# Designing a minibinder against a Bacteroidota peptidyl-prolyl cis-trans isomerase

The target is a peptidyl-prolyl cis-trans isomerase from Bacteroidota.

Target sequence: MKNIIILLAVATFFSCTKKPESMESVAESRATIEMVTDYGVIVLELYNETPKHRDNFVKLAKDGVFDSVLFHRVIENFMIQGGDPDSKNAEPGDTLGNGGLGYRVDAEFNPTLFHKKGALGAARDGNLARASSSTQFYIVQGKVFNDSLLEVAEGRINGWLKENAFKKDSANQPIVDELVRAEEEENWELYTQINDSIKTLAEDYQGSETYSIPEAQREVYKSVGGTPHLDQNYTVFGEVIKGLAVVDSIAAVQTGAFDRPVKDVRILTVRVIDKEKK

Starting binder sequence: SDEEELRRLKAILRPLARQAKFLIDFLDPMEMTPEYSSPEAVEEIKRMIEELFPAIRAVNRQIAAVERRLGQ

Predicted starting complex, target first:
């Protein structure tokens, strides 16, 4: 009684390796968002490379958080910004842009994701981690760049990266701790003074690598356009796949104080949809 | 009473502190992208911040005085 038992280890191993089909499907399948506005429909695709921002936006869309909010800040040739929950019931003359759900989304900087025309980015305040607003987002309208303008943008990006590297260096922890303390105490005058000191001290900081806009991205900025100055400093988590003309129409509206449209531009609904349907 | 005065002063301070944070956060991206913001708009926001801080300091000095009286 020997030699009867050799069966089937192979099939079990192969089926056991996989949740890869579900993981692979998620990696290639991107969430598709339908945003219905007063000016028409914008269809967005969310990046799997930014899973925290993707999952948050999908959840908030399903929960109706974006329904009836305004594009409350609009700057032609730059971007259209929305997602303030306080904008749902805003009155004429209300100052908007302070709202959120009381949490932040950790930054998800990815050098392959950039602020081309139609990019979906997350708005944020000046927090040390550069973490995103829970709800506020923008869609890039942008403009076409040339090599000279891209060189200026690269200089600006490297300025922010140098400042951030300065703040992460343990040798500078004492001044960073003072900045954090000023923020926690809501001492905004002291916060501003310390932040200005950090910017000055960081000008000569030598501890950061130089960022160059990848050649393929330069080609997009020179043809399609965008706003490269925001690269590596704000999280990009999606893009417009239909409705760039709607974005252009919204960006062109008349605005008043704090770049608020004179006539409200409302997002009627935001829905998660199947990409093939739109 | 000093308790009533403290509540009144904190009620004055709260909207001032919120406005200061809003203006600072509004200004930050304007300075990142000066190509999309008029110099006049940037300077106006800076002026609003600069005018706000003396008002906040004045209220905070009054709060500190009342808190000292109550802390005895």
């Amino acid at each position: 009684m020997k030699n009867i038992i050799i069966l089937l280890a192979v099939a079990t191993f192969f089926s056991c390796t996989k949740k890869p089909e579900s993981m692979e499907s998620v990696a290639e399948s991107r969430a598709t968002i339908e945003m219905v506005t007063d000016y028409g429909v914008i269809v967005l695709e969310l990046y799997n490379e930014t899973p925290k921002h993707r999952d948050n936006f999908v959840k908030l869309a399903k929960d109706g958080v974006f329904d009836s909010v305004l594009f409350h800040r609009v700057i032609e040739n730059f971007m259209i910004q929305g997602g303030d929950p306080d904008s749902k019931n805003a009155e004429p003359g209300d100052t908007l842009g302070n709202g959120g759900l009381g949490y932040r989304v950790d930054a998800e900087f990815n050098p392959t994701l950039f602020h081309k025309k139609g990019a979906l980015g997350a708005a944020r305040d000046g927090n040390l981690a550069r973490a995103s607003s829970s709800t506020q987002f923008y869609i890039v309208q942008g403009k076409v760049f040339n090599d000279s303008l891209l060189e200026v943008a690269e200089g600006r990006i490297n300025g922010w990266l140098k400042e951030n590297a300065f703040k992460k260096d343990s040798a500078n922890q004492p001044i960073v701790d003072e900045l954090v303390r000023a923020e926690e105490e809501e001492n905004w005058e002291l916060y501003t003074q310390i932040n200005d000191s950090i910017k000055t001290l960081a000008e000569d900081y030598q501890g950061s690598e130089t960022y160059s806009i990848p050649e393929a991205q330069r080609e997009v900025y020179k043809s399609v356009g965008g706003t490269p100055h925001l690269d590596q400093n704000y999280t990009v988590f999606g893009e417009v796949i239909k409705g760039l003309a709607v974005v252009d129409s919204i960006a062109a509206v008349q605005t008043g104080a704090f770049d608020r449209p004179v006539k409200d531009v409302r997002i009627l609904t935001v829905r998660v949809i199947d990409k093939e349907k739109k | 009473s000093d308790e009533e005065e403290l509540r009144r002063l904190k009620a004055i301070l709260r909207p001032l502190a919120r406005q200061a944070k809003f203006l600072i956060d509004f200004l930050d991206p304007m300075e990142m992208t000066p190509e999309y913001s008029s110099p006049e708009a940037v300077e106006e926001i800076k002026r609003m911040i600069e005018e706000l801080f003396p008002a906040i300091r004045a209220v905070n000095r009054q709060i500190a005085a009342v808190e000292r009286r109550l802390g005895q």

All structures and outcomes described here are computed predictions, not laboratory measurements.

## The binder's helices and connecting loop

Round 1 changes binder methionine 32 to glutamine, and predicted binding is essentially unchanged. Near the end of the first helix, Met32 lies against the target's Trp160, Asn233 and Tyr234, whereas glutamine keeps only Trp160. The site seems to tolerate a polar side chain of similar length. The starting design remains the parent sequence, the best so far and the basis for the next round.

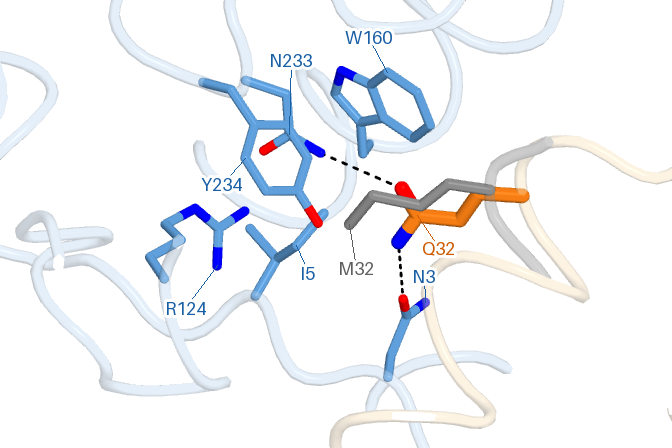
Methionine 32 to glutamine near target Trp160, Asn233 and Tyr234, with the old side chain gray, the new one orange and target residues blue. Throughout, dashed lines are the polar contacts of just the one model drawn; a bond that most other predictions lack is treated as absent in the text.

Round 2 pairs isoleucine 24 to glutamate with glutamate 35 to aspartate, and the variant is predicted to bind far more weakly. In the parent sequence, Ile24 of the first helix rests against target Trp188, while Glu35 in the loop forms a salt bridge with target Arg156 and a hydrogen bond with His229. The variant cannot be placed reliably on the target. Putting a charge on a hydrophobic contact could be costly, but either substitution may be responsible, and neither is kept.

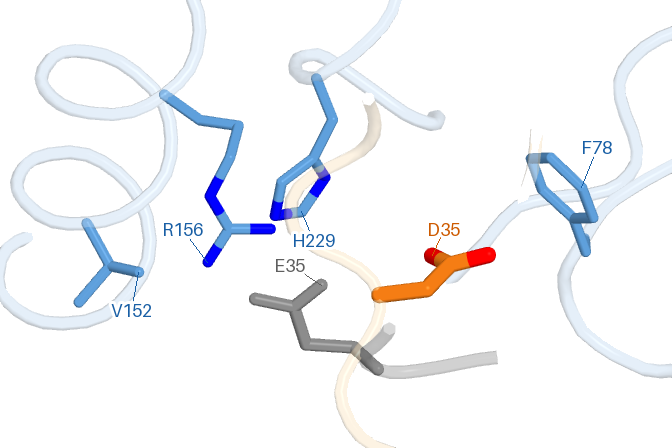
Glutamate 35 to aspartate near target Arg156 and His229, with the variant overlaid on the earlier design's pose.

In round 3, glutamate 35 to threonine and phenylalanine 53 to tyrosine together give weaker predicted binding. The short, neutral Thr35 still hydrogen-bonds to target His229 but loses the Arg156 salt bridge. On the second helix, Tyr53 retains phenylalanine's contacts with target Trp188 and Glu189, adding hydrogen bonds to Thr192 and the Trp188 backbone. The lost charge pair may outweigh these gains, though the two effects cannot be separated. Both substitutions are dropped.

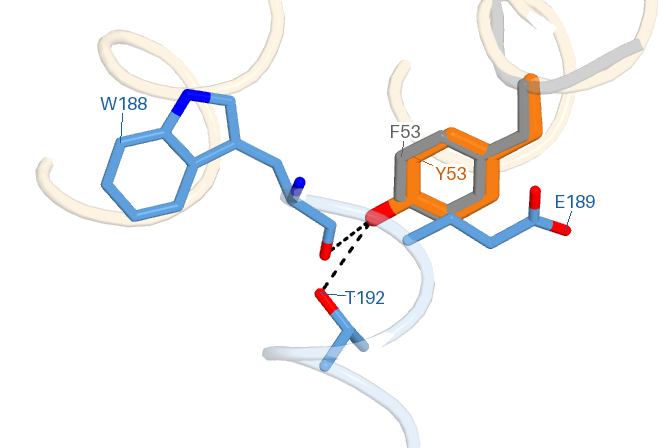
Phenylalanine 53 to tyrosine beside target Trp188, Glu189 and Thr192.

Round 4 combines isoleucine 24 to valine with threonine 33 to lysine, and this design is expected to bind more weakly. The smaller Val24 meets target Tyr191 instead of Trp188. In the loop, Thr33 nestles against target Phe78, His229 and Leu230, while the long, charged lysine only grazes Phe78, Arg156 and His229. Looser packing at either site could explain the result, and the parent sequence stands.

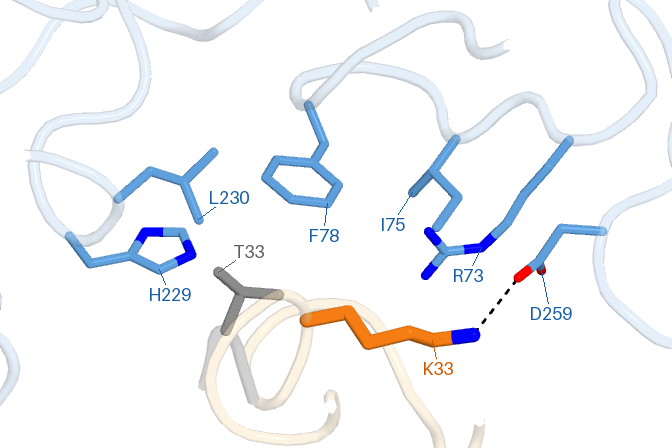
Threonine 33 to lysine near target Phe78, His229 and Leu230.

## Along the binder's first helix

Round 5 changes proline 29 to aspartate, and the binder is predicted to bind more tightly. Pro29 makes only glancing contact with target Arg73 and Tyr234, but aspartate forms a salt bridge with Arg73. Binder Tyr36 also gains contact with target Ile75 and a hydrogen bond to the Asn77 backbone. The charge pair is the likeliest explanation, and removing a proline may also steady the helix. This variant becomes the parent sequence.

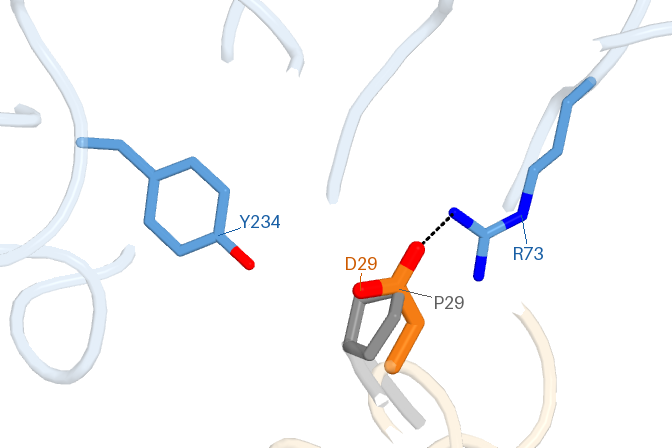
Proline 29 to aspartate beside target Arg73 and Tyr234.

With alanine 20 to leucine in round 6, predicted binding stays about the same. Both side chains touch target Trp188. Elsewhere, binder Asp29 gains a hydrogen bond to target Tyr234, while binder Phe53 loses contact with Trp188. Extra hydrophobic bulk here appears to bring no net benefit, so alanine stays.

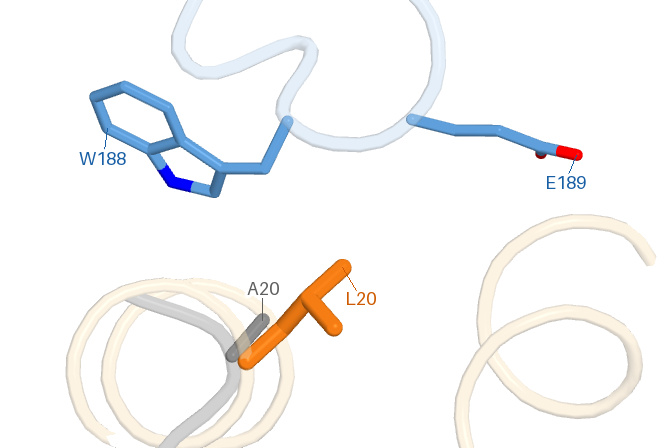
Alanine 20 to leucine near target Trp188 and Glu189.

Round 7 introduces alanine 17 to isoleucine alongside methionine 32 to glutamine, and tighter binding is predicted. Ala17 offers a backbone hydrogen bond to target Trp188; the larger isoleucine instead leans against Glu186. Gln32 preserves contact with target Trp160 and a backbone hydrogen bond to Arg156, and its polar amide now hydrogen-bonds to Tyr234.

Glutamine alone made no difference in round 1, which might point to Ile17. However, that design lacked Asp29 and the Gln32 bond to Tyr234, so the credit remains uncertain. Both substitutions join Asp29 in the new parent sequence.

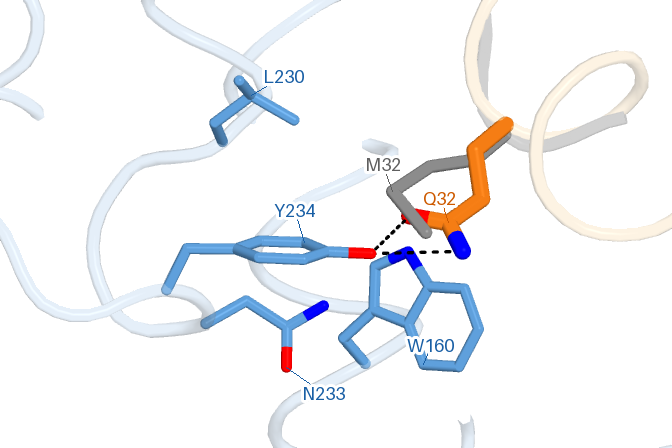
Methionine 32 to glutamine among target Trp160, Leu230, Asn233 and Tyr234.

## The target's Arg156 and the helix bearing Trp188

In round 8, glutamate 35 to aspartate and arginine 57 to asparagine yield a design predicted to bind more weakly. Asp35 maintains the salt bridge to target Arg156. On the second helix, Arg57's salt bridge to target Glu189 gives way to a neutral hydrogen bond from asparagine. Binder Gln32 also loses its backbone bond to Arg156, although binder Glu31 gains a salt bridge with target Lys199. Losing the charge opposite Glu189 is a plausible but unproven cause, and the pair is discarded.

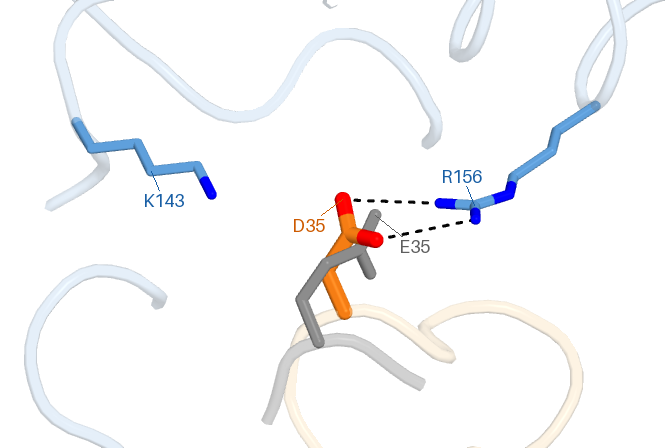
Glutamate 35 to aspartate near target Lys143 and Arg156.

Round 9 tests isoleucine 24 to tryptophan, which is predicted to bind much more weakly. In this parent sequence, Ile24 touches both Trp188 and Tyr191 of the target. Tryptophan reaches Tyr191, Thr192 and Asn195 but leaves Trp188. Its broad ring probably cannot occupy the space that suits isoleucine, and it is not kept.

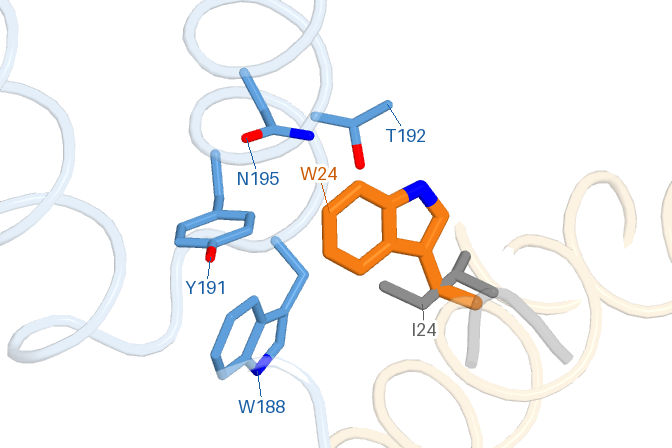
Isoleucine 24 to tryptophan near target Trp188, Tyr191, Thr192 and Asn195.

Round 10 tries isoleucine 24 to phenylalanine, and predicted binding is far weaker. This smaller ring touches target Tyr191 and Thr192, yet it too gives up Trp188. Since both replacements are hydrophobic, shape seems to be what matters here. Isoleucine is retained.

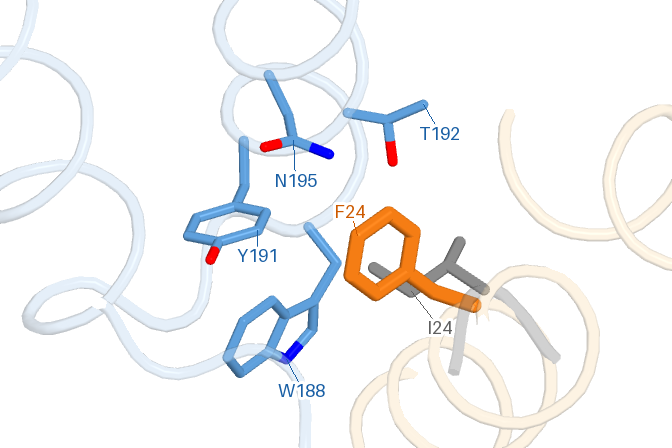
Isoleucine 24 to phenylalanine near target Trp188, Tyr191, Thr192 and Asn195.

## The binder's loop and the surface around target Trp188

Round 11 changes tyrosine 36 to tryptophan, with no appreciable change in predicted binding. Tyr36 lies against target Ile75, Asn77 and Phe78 and hydrogen-bonds to the Asn77 backbone. Tryptophan preserves all this and extends to Lys143, Phe145, Thr227 and His229, while binder Gln32 loses its backbone bond to target Arg156. The site evidently has room for a larger ring, but touching more residues need not help. The parent sequence keeps tyrosine.

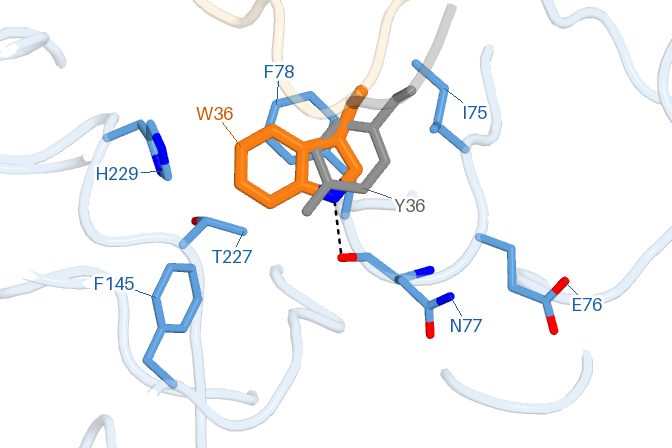
Tyrosine 36 to tryptophan near target Ile75, Asn77, Phe78, Phe145, Thr227 and His229.

In round 12, lysine 21 to glutamate and glutamate 35 to lysine produce a variant expected to bind far more weakly. Before these charge reversals, Lys21 of the first helix lies along target Trp188 and Glu35 pairs with target Arg156. Afterward, no dependable binding arrangement emerges. Lys35 could repel Arg156, and Glu21 could be a poorer partner for the tryptophan ring, but neither idea is tested alone. Both are set aside.

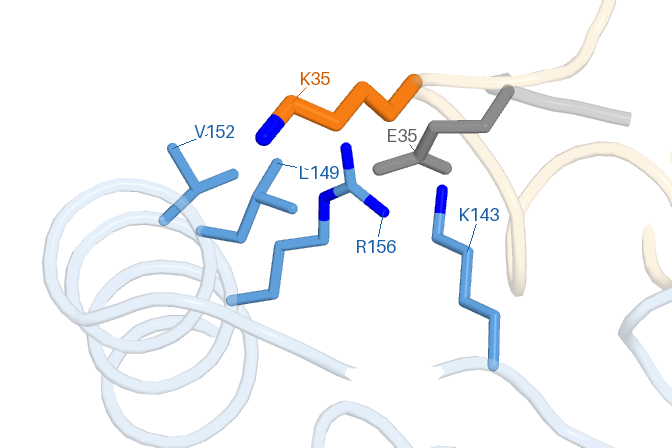
Glutamate 35 to lysine near target Lys143 and Arg156, with the variant overlaid on the earlier design's pose.

Round 13 changes phenylalanine 53 to leucine, and the binder is predicted to bind more weakly. Phe53 touches target Trp188 and Glu189, while leucine reaches only Glu189. Binder Ile17 gains contact with Trp188, and binder Arg18 and Lys21 form new hydrogen bonds to the target backbone, apparently without compensating. The ring may fill this site better, although round 6 lost the same Trp188 contact with no net penalty. Phenylalanine stays.

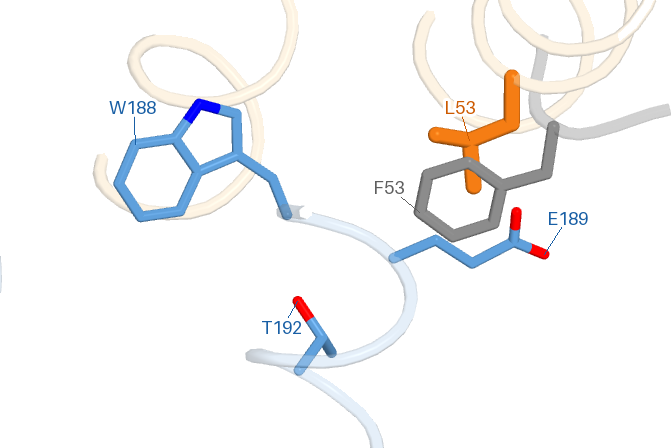
Phenylalanine 53 to leucine near target Trp188, Glu189 and Thr192.

Round 14 combines lysine 21 to phenylalanine with isoleucine 24 to tyrosine, and much weaker binding is predicted. Phe21 keeps lysine's contact with target Trp188 and adds Tyr191. Tyr24 leaves Trp188, lying against target Tyr191, Thr192 and Asn195 and hydrogen-bonding to Asn195 and Asp196. This resembles the other rings at position 24, though Phe21 may also contribute. Neither substitution is kept.

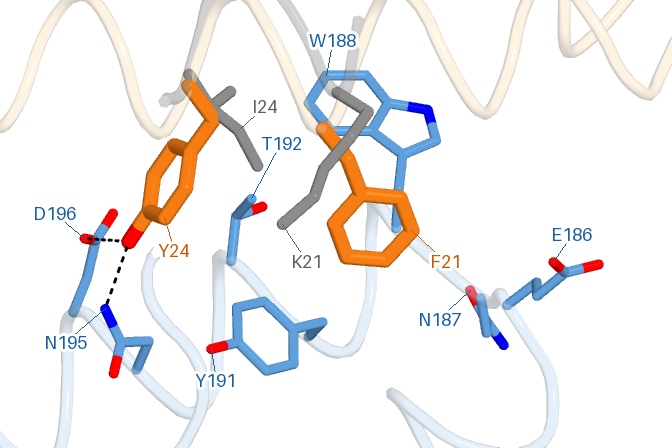
Isoleucine 24 to tyrosine and lysine 21 to phenylalanine near target Trp188, Tyr191, Thr192, Asn195 and Asp196.

## The whole interface

The best design comes from round 7 and carries Ile17, Asp29 and Gln32. It is predicted to bind more tightly than the starting design, and its interface is modelled with confidence.

Final binder sequence: SDEEELRRLKAILRPLIRQAKFLIDFLDDMEQTPEYSSPEAVEEIKRMIEELFPAIRAVNRQIAAVERRLGQ

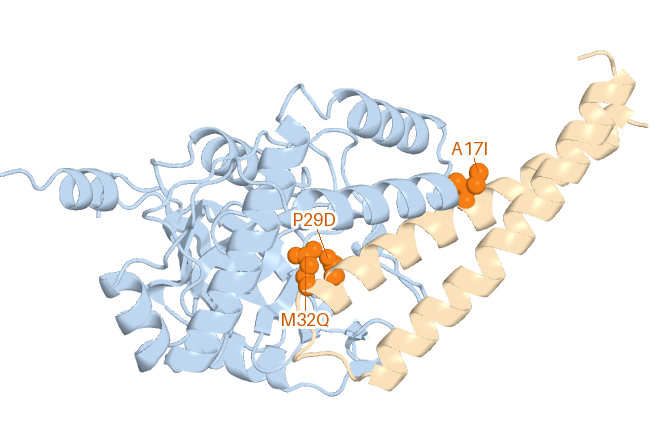
The final complex, with the target pale blue, the binder pale orange and side chains that differ from the start as orange spheres.

The predictions favor close packing around target Trp188, with a branched isoleucine at binder position 24 and phenylalanine rather than leucine at 53. Binder Ala20 and Lys21 complete this patch. Binder Phe22, Leu23, Phe26 and Ile45 form another hydrophobic cluster around target Phe258, although none was varied.

The predictions also favor complementary charges, most clearly binder Asp29 opposite target Arg73. An acid at binder position 35 facing Arg156 and arginine at 57 facing Glu189 look worth keeping, though they were only changed alongside other positions. The same caution applies to the compact binder Thr33 beside target Phe78. Binder Ile17 and Gln32 are favored as a pair, and position 36 accepts either tyrosine or tryptophan.

Above all, the predictions argue against aromatic rings at binder position 24. More tentatively, they disfavor a charge at 24 or 33, and the combined charge reversals at 21 and 35.